# Antibody variants against a Bacillota Se/S carrier-like protein

How can an antibody cover exposed hydrophobic side chains while satisfying the charged and polar groups between them? That was the problem posed by this site on a putative Se/S carrier protein-like domain-containing protein from Bacillota, where valines and leucines on helices and strands lay among lysine, glutamate and histidine. All structures and binding changes described here were computational predictions, not experimental observations.

Target sequence: MGRVYLVFRSTHETLKAESVLAVAGLPCKVVVKPASIRLDCGLAVRTDPGQQDTALAALRQAGLEPRGVFNL

Starting antibody Fv: VH: QVQLVQSGAEVKKPGSSVKVSCKASGGTFSFGLIHWVRQAPGQGLEWMGGIMPINGETDYNQRFKGRVTITADESTSTAYMELSSLRSEDTAVYYCARHELKLRGGELFVYWGQGTLVTVSS VL: DIVMTQTPLSLSVTPGQPASISCRSSQSLLLGKIVTFLHWYLQKPGQSPQLLIYFASRRASGVPDRFSGSGSGTDFTLKISRVEAEDVGVYYCMQSQDFPLTFGQGTKLEIK

This is the structural model for those sequences.
């Protein structure tokens, strides 16, 4: 059921976020941002709802705040 | 297995333009970042710019001051780099290189084309 | 631009002996104390470059374990524990922390 989409300001930030999560051992995938999410960047990092809090904590530790977090 | 095959060597006059192609096979073209790196004879590597084919987003090295245009054609799985207003200093081998999303390693140049020699001479 | 400075620019090594190459960046490549955006490439004679090390210390697929990378922040080292003939070529560090992506000048490794 639901998926969590982390949306950033650019492709560069999206790939940095993927790198942070990968080094932290947290499953994620770069995907095309769902059209229902009305933000500028066309890409998102997808992760599972069960890992959302852990993923956000790793990103905050890296100073990499998503512009938005969407459960769809 | 990902492969990048580039167009052949070119000889150009100063002031003209060159367009080098980079055809990708294997893997998913749309999510493979394509970057362009050049190497003048006997010199090091210089990043020119890159494109994410799925959304068309590009980034350019400002050293080229708008002389570089990078495009991608998803229907042919081919990226292009066009360098305009050529000078003798632009004589170099031009490489395309591709990021591999499966490695989840950011902007890594994992796969490289064979290189395209562009010679600019009168 | 982040400037990448390699030393030495040339290195001549007896087969079986260690080699060490230094790379310094003008700005930190460490993001949030977690990820270091520093990578090493080898360009063997007549070939395209190939990825050796990413994120400062992780070996790319197929890279022998005699290659190791270390460092954090602005100072990085690539080490070859026992140089073999196939290791000849030019070694480049590269940063992907910020645009433009930039390389060091290269270090040419030769066999004595």
């Amino acid at each position: 059921m639901g998926r969590v989409y982390l949306v950033f300001r650019s492709t560069h930030e999206t790939l940095k976020a993927e790198s942070v999560l990968a080094v932290a051992g947290l499953p994620c995938k770069v995907v095309v941002k769902p059209a229902s999410i009305r933000l500028d960047c066309g890409l998102a990092v997808r992760t599972d709802p069960g890992q959302q809090d852990t993923a956000l904590a790793a990103l905050r530790q890296a100073g990499l705040e998503p512009r938005g977090v969407f459960n769809l | 297995q990902v492969q990048l095959v580039q167009s052949g060597a070119e000889v150009k006059k100063p002031g003209s333009s060159v367009k080098v192609s980079c055809k990708a096979s294997g893997g998913t073209f749309s999510f493979g970042l394509i970057h362009w790196v050049r190497q003048a004879p006997g010199q090091g590597l210089e990043w020119m710019g890159g494109i994410m084919p799925i959304n068309g987003e590009t980034d350019y090295n400002q050293r080229f001051k708008g002389r570089v245009t990078i495009t991608a054609d998803e229907s042919t799985s081919t990226a292009y780099m066009e360098l305009s207003s050529l000078r003798s200093e632009d004589t170099a081998v031009y490489y395309c290189a591709r990021h591999e999303l499966k490695l989840r390693g950011g902007e890594l140049f994992v796969y490289w084309g064979q290189g395209t020699l562009v010679t600019v001479s009168s | 631009d982040i400037v990448m400075t390699q030393t030495p620019l040339s290195l001549s090594v007896t087969p079986g002996q260690p080699a060490s190459i230094s790379c310094r960046s003008s700005q930190s490549l460490l993001l949030g104390k977690i990820v270091t955006f520093l990578h090493w490439y080898l360009q063997k004679p007549g070939q395209s470059p190939q990825l050796l090390i990413y994120f400062a210390s992780r070996r790319a697929s197929g890279v022998p374990d005699r290659f190791s990378g270390s460092g954090s922040g602005t100072d990085f080292t690539l080490k070859i524990s026992r140089v073999e003939a196939e290791d000849v070529g030019v070694y480049y560090c590269m940063q992907s922390q910020d645009f433009p992506l930039t390389f060091g000048q290269g270090t040419k490794l030769e066999i004595k």

Numbering is sequential along each chain. At the start, VH reached the target's strands around Val30 to Val32 and Leu43, while VL covered the helical surface around Lys16, Val20 and Val23. Each trial mutated the best design so far, the incumbent, and was compared with it.

Trial 1. VL Gln97Leu left predicted affinity about the same. This CDR-L3 residue hydrogen-bonded to target His12 and Lys16 through its backbone, and leucine kept those bonds, probably explaining the tolerance. The starting design remained the incumbent.

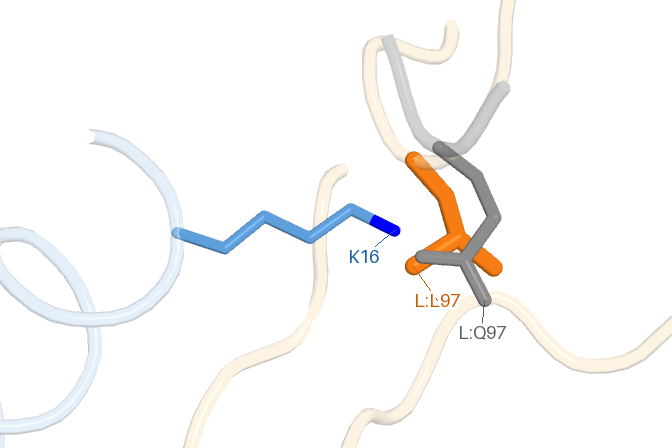
VL Gln97Leu is shown beside target Lys16, with the old side chain gray, the new one orange and the target blue. Dashes in these pictures mark polar contacts in a single prediction; the text goes by what most predictions agree on, which may be fewer bonds.

Trial 2. VH Phe31Leu made little difference to predicted affinity and was not kept. The CDR-H1 phenylalanine lay against target Val30, Val31, Val32 and Leu43, whereas the smaller leucine reached only Val31. The contacts did not explain why this loss cost so little.

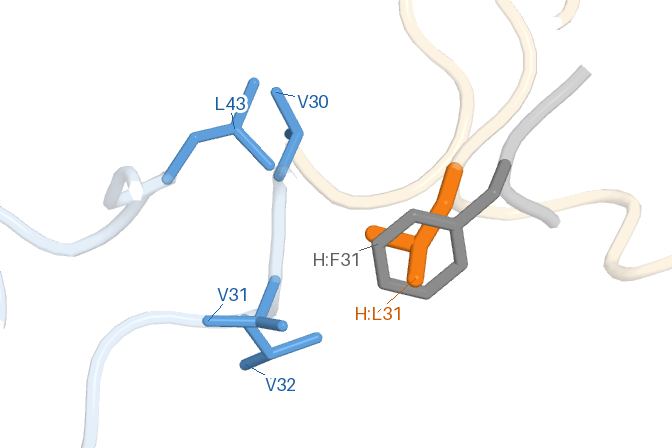
VH Phe31Leu is shown with target Val30, Val31, Val32 and Leu43.

Trial 3. With VH Ile54Phe + VH Asn55Phe, predicted affinity was essentially unchanged. In CDR-H2, position 54 lost its contact with target Val32, while position 55 traded a hydrogen bond to target Thr11 for packing against Gly42 and Leu43. Gains and losses may have balanced, and the incumbent stayed.

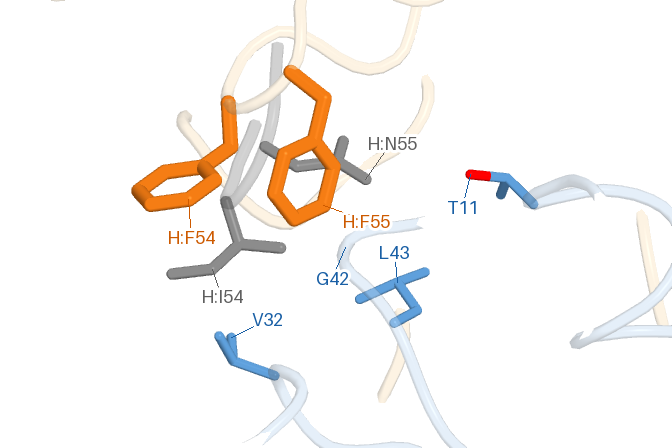
VH Ile54Phe + VH Asn55Phe appear with target Thr11, Val32, Gly42 and Leu43.

Trial 4. VL Phe37Val lowered predicted affinity and was discarded. The CDR-L1 ring had rested on target Lys16 and Ser19, which a short, branched valine might struggle to reach. That remained an inference, because the variant could not be placed reliably on the target.

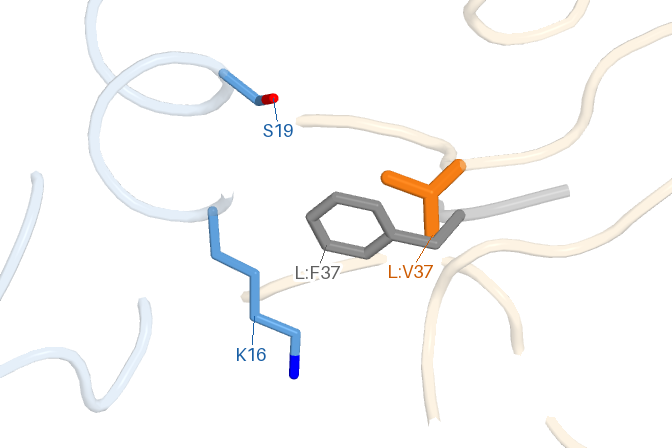
VL Phe37Val is shown with target Lys16 and Ser19.

Trial 5. VH Arg104Lys + VL Gly32Lys gave much lower predicted affinity and was rejected. The CDR-H3 arginine had touched target Glu18 and Ala22 and hydrogen-bonded to the Cys28 backbone, while the CDR-L1 glycine had grazed target Gln61 and Ala62. Lysine lacks arginine's broad hydrogen-bonding group and is far bulkier than glycine, so either mutation could have been responsible. The variant's binding geometry was too uncertain to tell.

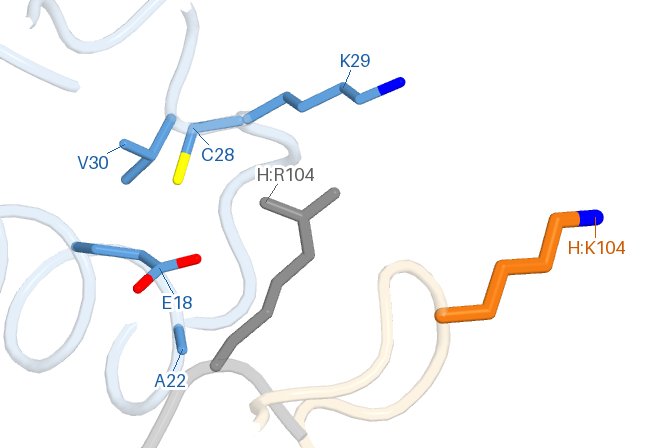
VH Arg104Lys, with the variant overlaid on the earlier design's pose, appears beside target Glu18, Ala22, Cys28, Lys29 and Val30.

Trial 6. VH Lys102Asn gave higher predicted affinity. The CDR-H3 lysine had made no stable contact. Asparagine settled against target Lys29 and Val30, hydrogen-bonded to the Val30 backbone, and used its own backbone to bond with target Glu18. A short amide suits exposed strand backbone, and removing a positive charge near target Lys29 may also have helped. This apparently outweighed hydrogen bonds lost by VH Arg104 and Glu107, and the variant became the incumbent.

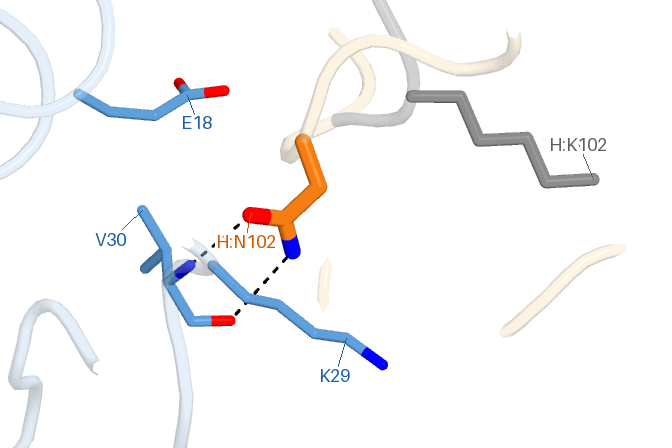
VH Lys102Asn is shown with target Glu18, Lys29 and Val30.

Trial 7. After VL Arg58Glu, predicted affinity held steady. The CDR-L2 arginine had leaned on target Val23, while glutamate found no lasting partner. Neither that contact nor the positive charge seemed essential, and the mutation was not carried forward.

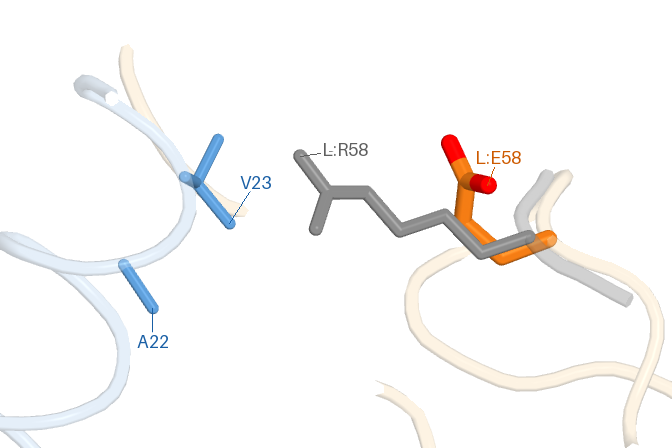
VL Arg58Glu appears with target Ala22 and Val23.

Trial 8. For VH Leu101Gly + VL Arg58Ile, predicted affinity was far lower, and the incumbent stayed. VH position 101 lost its packing against target Leu15 and Val30, and VL position 58 let go of target Val23. Neighboring VH Asn102 also lost its hydrogen bonds to target Glu18 and Val30. Since losing the Val23 contact had been tolerated in trial 7, the likelier cause was glycine removing a hydrophobic support and loosening CDR-H3, although neither mutation was tested alone.

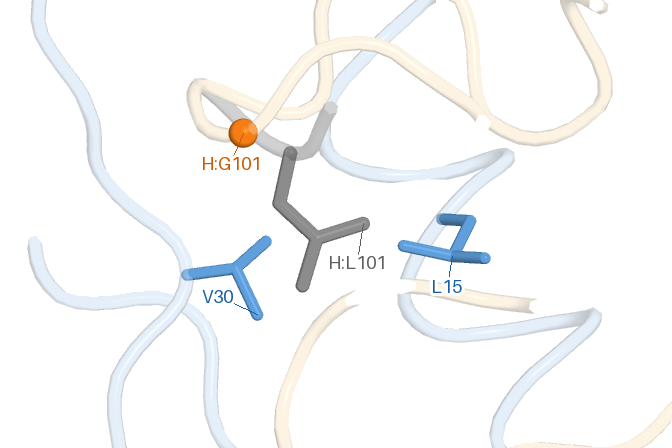
VH Leu101Gly is shown with target Leu15 and Val30.

Trial 9. VL Leu31Met + VL Val35Ile resulted in lower predicted affinity and was dropped. In CDR-L1, methionine kept leucine's contacts with target Lys16, Ala62 and Leu64, and isoleucine reached target Ser19 as well as Val20 and Val23. However, hydrogen bonds from VL Gly32 to target Gln61 and from VH Asn55 to target Thr11 disappeared. The longer side chains may have shifted an already close fit.

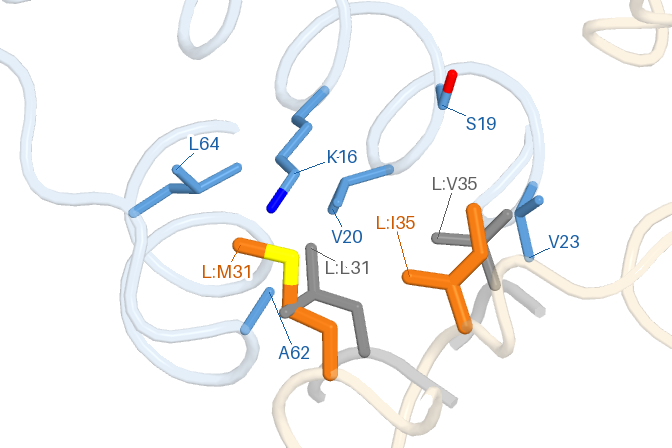
VL Leu31Met + VL Val35Ile appear with target Lys16, Ser19, Val20, Val23, Ala62 and Leu64.

Trial 10. VL Lys33Asn raised predicted affinity and joined VH Asn102 in the incumbent. Both lysine and asparagine only brushed target Gln61, so the contacts did not explain the gain. An effect on the shape or charge of CDR-L1 was possible.

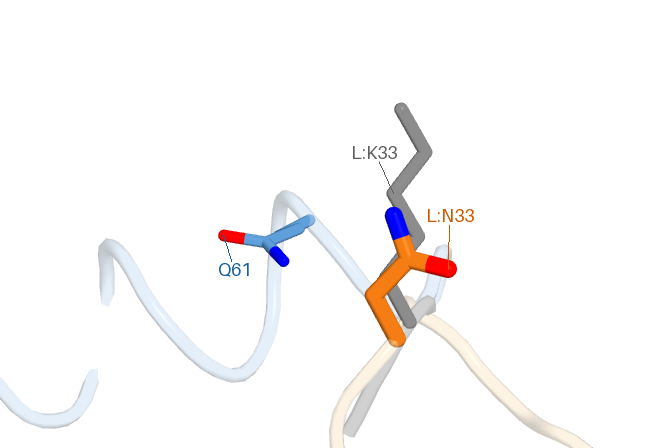
VL Lys33Asn is shown beside target Gln61.

Trial 11. VH Arg104Lys left predicted affinity about level and was not adopted. Neither side chain engaged the target consistently in this background. The result cast suspicion on VL Gly32Lys in trial 5, but did not settle the matter, because the arginine had still contacted the target in that earlier incumbent.

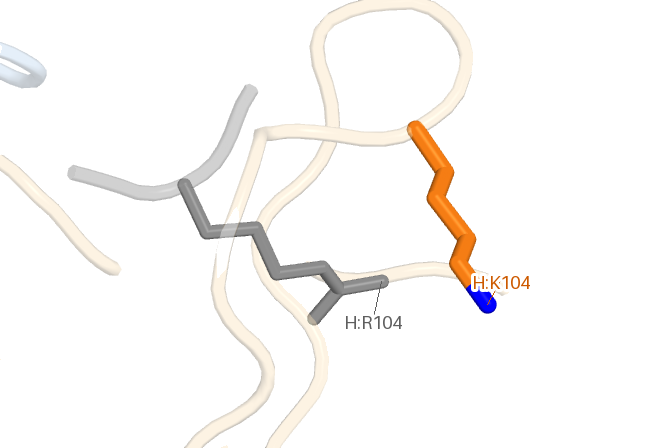
VH Arg104Lys is shown with the old binder overlaid on the new pose and no target residue near enough to draw.

Trial 12. VL Phe99Asp produced no clear change in predicted affinity, so the incumbent stood. The CDR-L3 ring had lain against target His12, while aspartate made no persistent contact. Aromatic packing there therefore appeared dispensable.

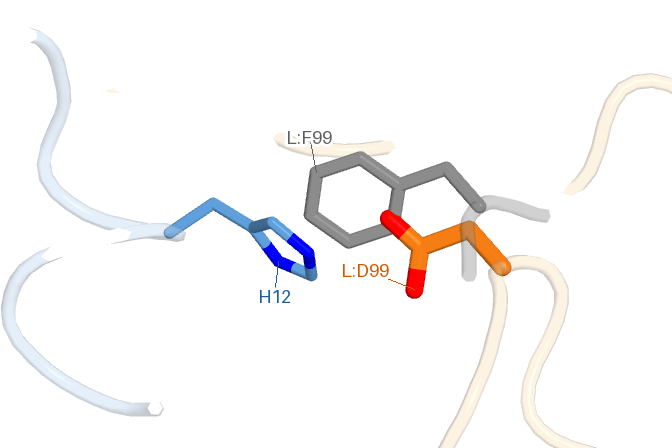
VL Phe99Asp appears beside target His12.

Trial 13. With VH Leu33Tyr + VL Gly32Asn, predicted affinity was much lower, and the pair was rejected. The CDR-H1 tyrosine kept leucine's contact with target Leu15 and added Thr11. Glycine's backbone hydrogen bond to target Gln61 gave way to a bond from asparagine to the Gln61 backbone, with packing against Gln61 and Ala62. Meanwhile, VH Phe31 came away from target Val30, Val31 and Val32. Extra bulk at either position may have displaced the antibody, although similar Phe31 contacts had been lost harmlessly in trials 2 and 3.

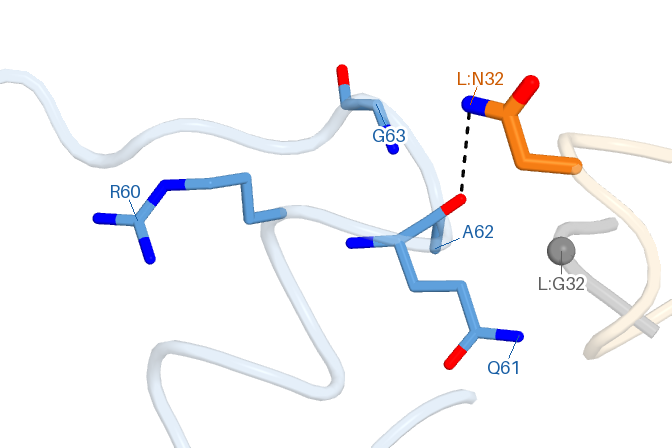
VL Gly32Asn is shown with target Arg60, Gln61, Ala62 and Gly63.

Trial 14. VL Phe55Leu kept predicted affinity roughly where it was and was not retained. The CDR-L2 phenylalanine covered target Ser19 and Val23, which leucine only skimmed. A salt bridge from VL Asp98 to target Lys16 also vanished, but new packing of VH His99 against target Leu15 may have compensated.

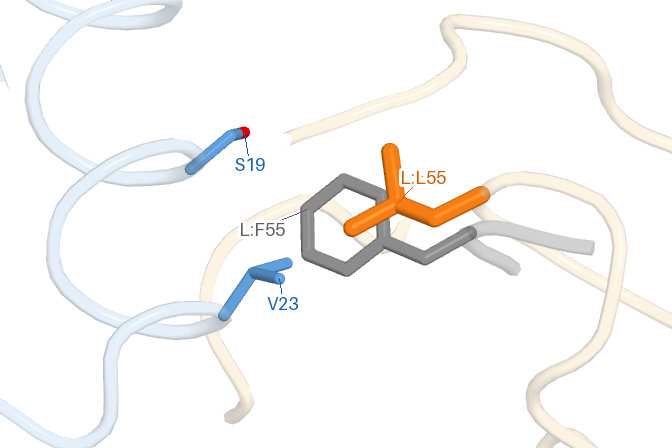
VL Phe55Leu appears with target Ser19 and Val23.

Trial 15. VL Gln97Leu + VL Phe99Leu led to higher predicted affinity and became the incumbent. Position 97 kept its backbone hydrogen bonds to target His12 and Lys16, and position 99 still touched His12, so no new contact accounted for the gain. Gln97Leu alone had been neutral in an earlier background, suggesting a role for Leu99 or the combination, but Phe99Leu was never isolated.

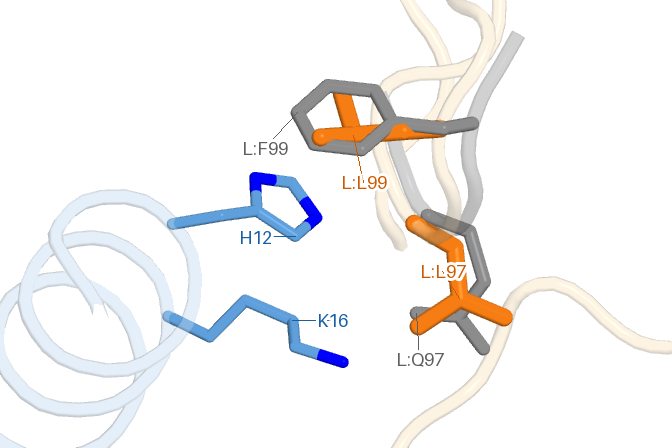
VL Gln97Leu + VL Phe99Leu are shown with target His12 and Lys16.

The best design overall carried VH Lys102Asn + VL Lys33Asn + VL Gln97Leu + VL Phe99Leu. Its predicted affinity was much higher than that of the start, and its interface was modelled with confidence.

Final sequence: VH: QVQLVQSGAEVKKPGSSVKVSCKASGGTFSFGLIHWVRQAPGQGLEWMGGIMPINGETDYNQRFKGRVTITADESTSTAYMELSSLRSEDTAVYYCARHELNLRGGELFVYWGQGTLVTVSS VL: DIVMTQTPLSLSVTPGQPASISCRSSQSLLLGNIVTFLHWYLQKPGQSPQLLIYFASRRASGVPDRFSGSGSGTDFTLKISRVEAEDVGVYYCMQSLDLPLTFGQGTKLEIK

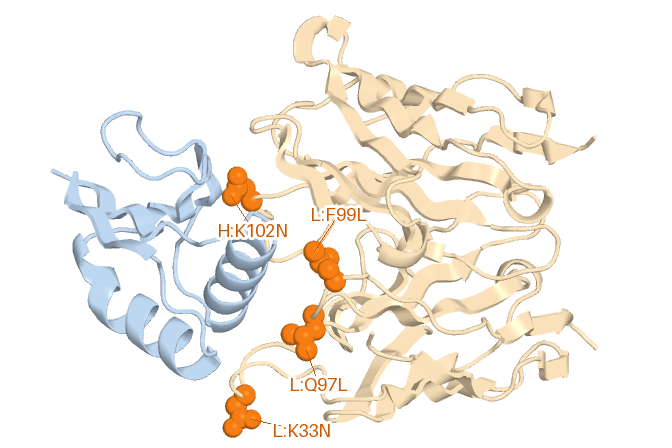
The final complex is shown with the target pale blue, the antibody pale orange and the side chains that differ from the start as orange spheres.

On the strand side of this target, the predictions favored a short, neutral hydrogen-bonding residue at VH 102, engaging target Glu18 and the Val30 backbone, with a hydrophobic leucine beside it at VH 101. On the helical side, they favored a close-fitting CDR-L1: Leu31 against target Ala62 and Leu64, Ile34 and Val35 over target Val20 and Val23, and the Phe37 ring against target Lys16 and Ser19. They also preferred asparagine at VL 33 and the leucine pair at VL 97 and 99, for reasons the contacts left open. VH 31 and VL 55 accepted either phenylalanine or leucine.

The predictions argued against shrinking VL Phe37 to valine. Less certainly, because the evidence came from paired mutations, they disfavored glycine at VH 101, replacing VL Gly32, and longer side chains at VH 33, VL 31 or VL 35, even where these added contacts.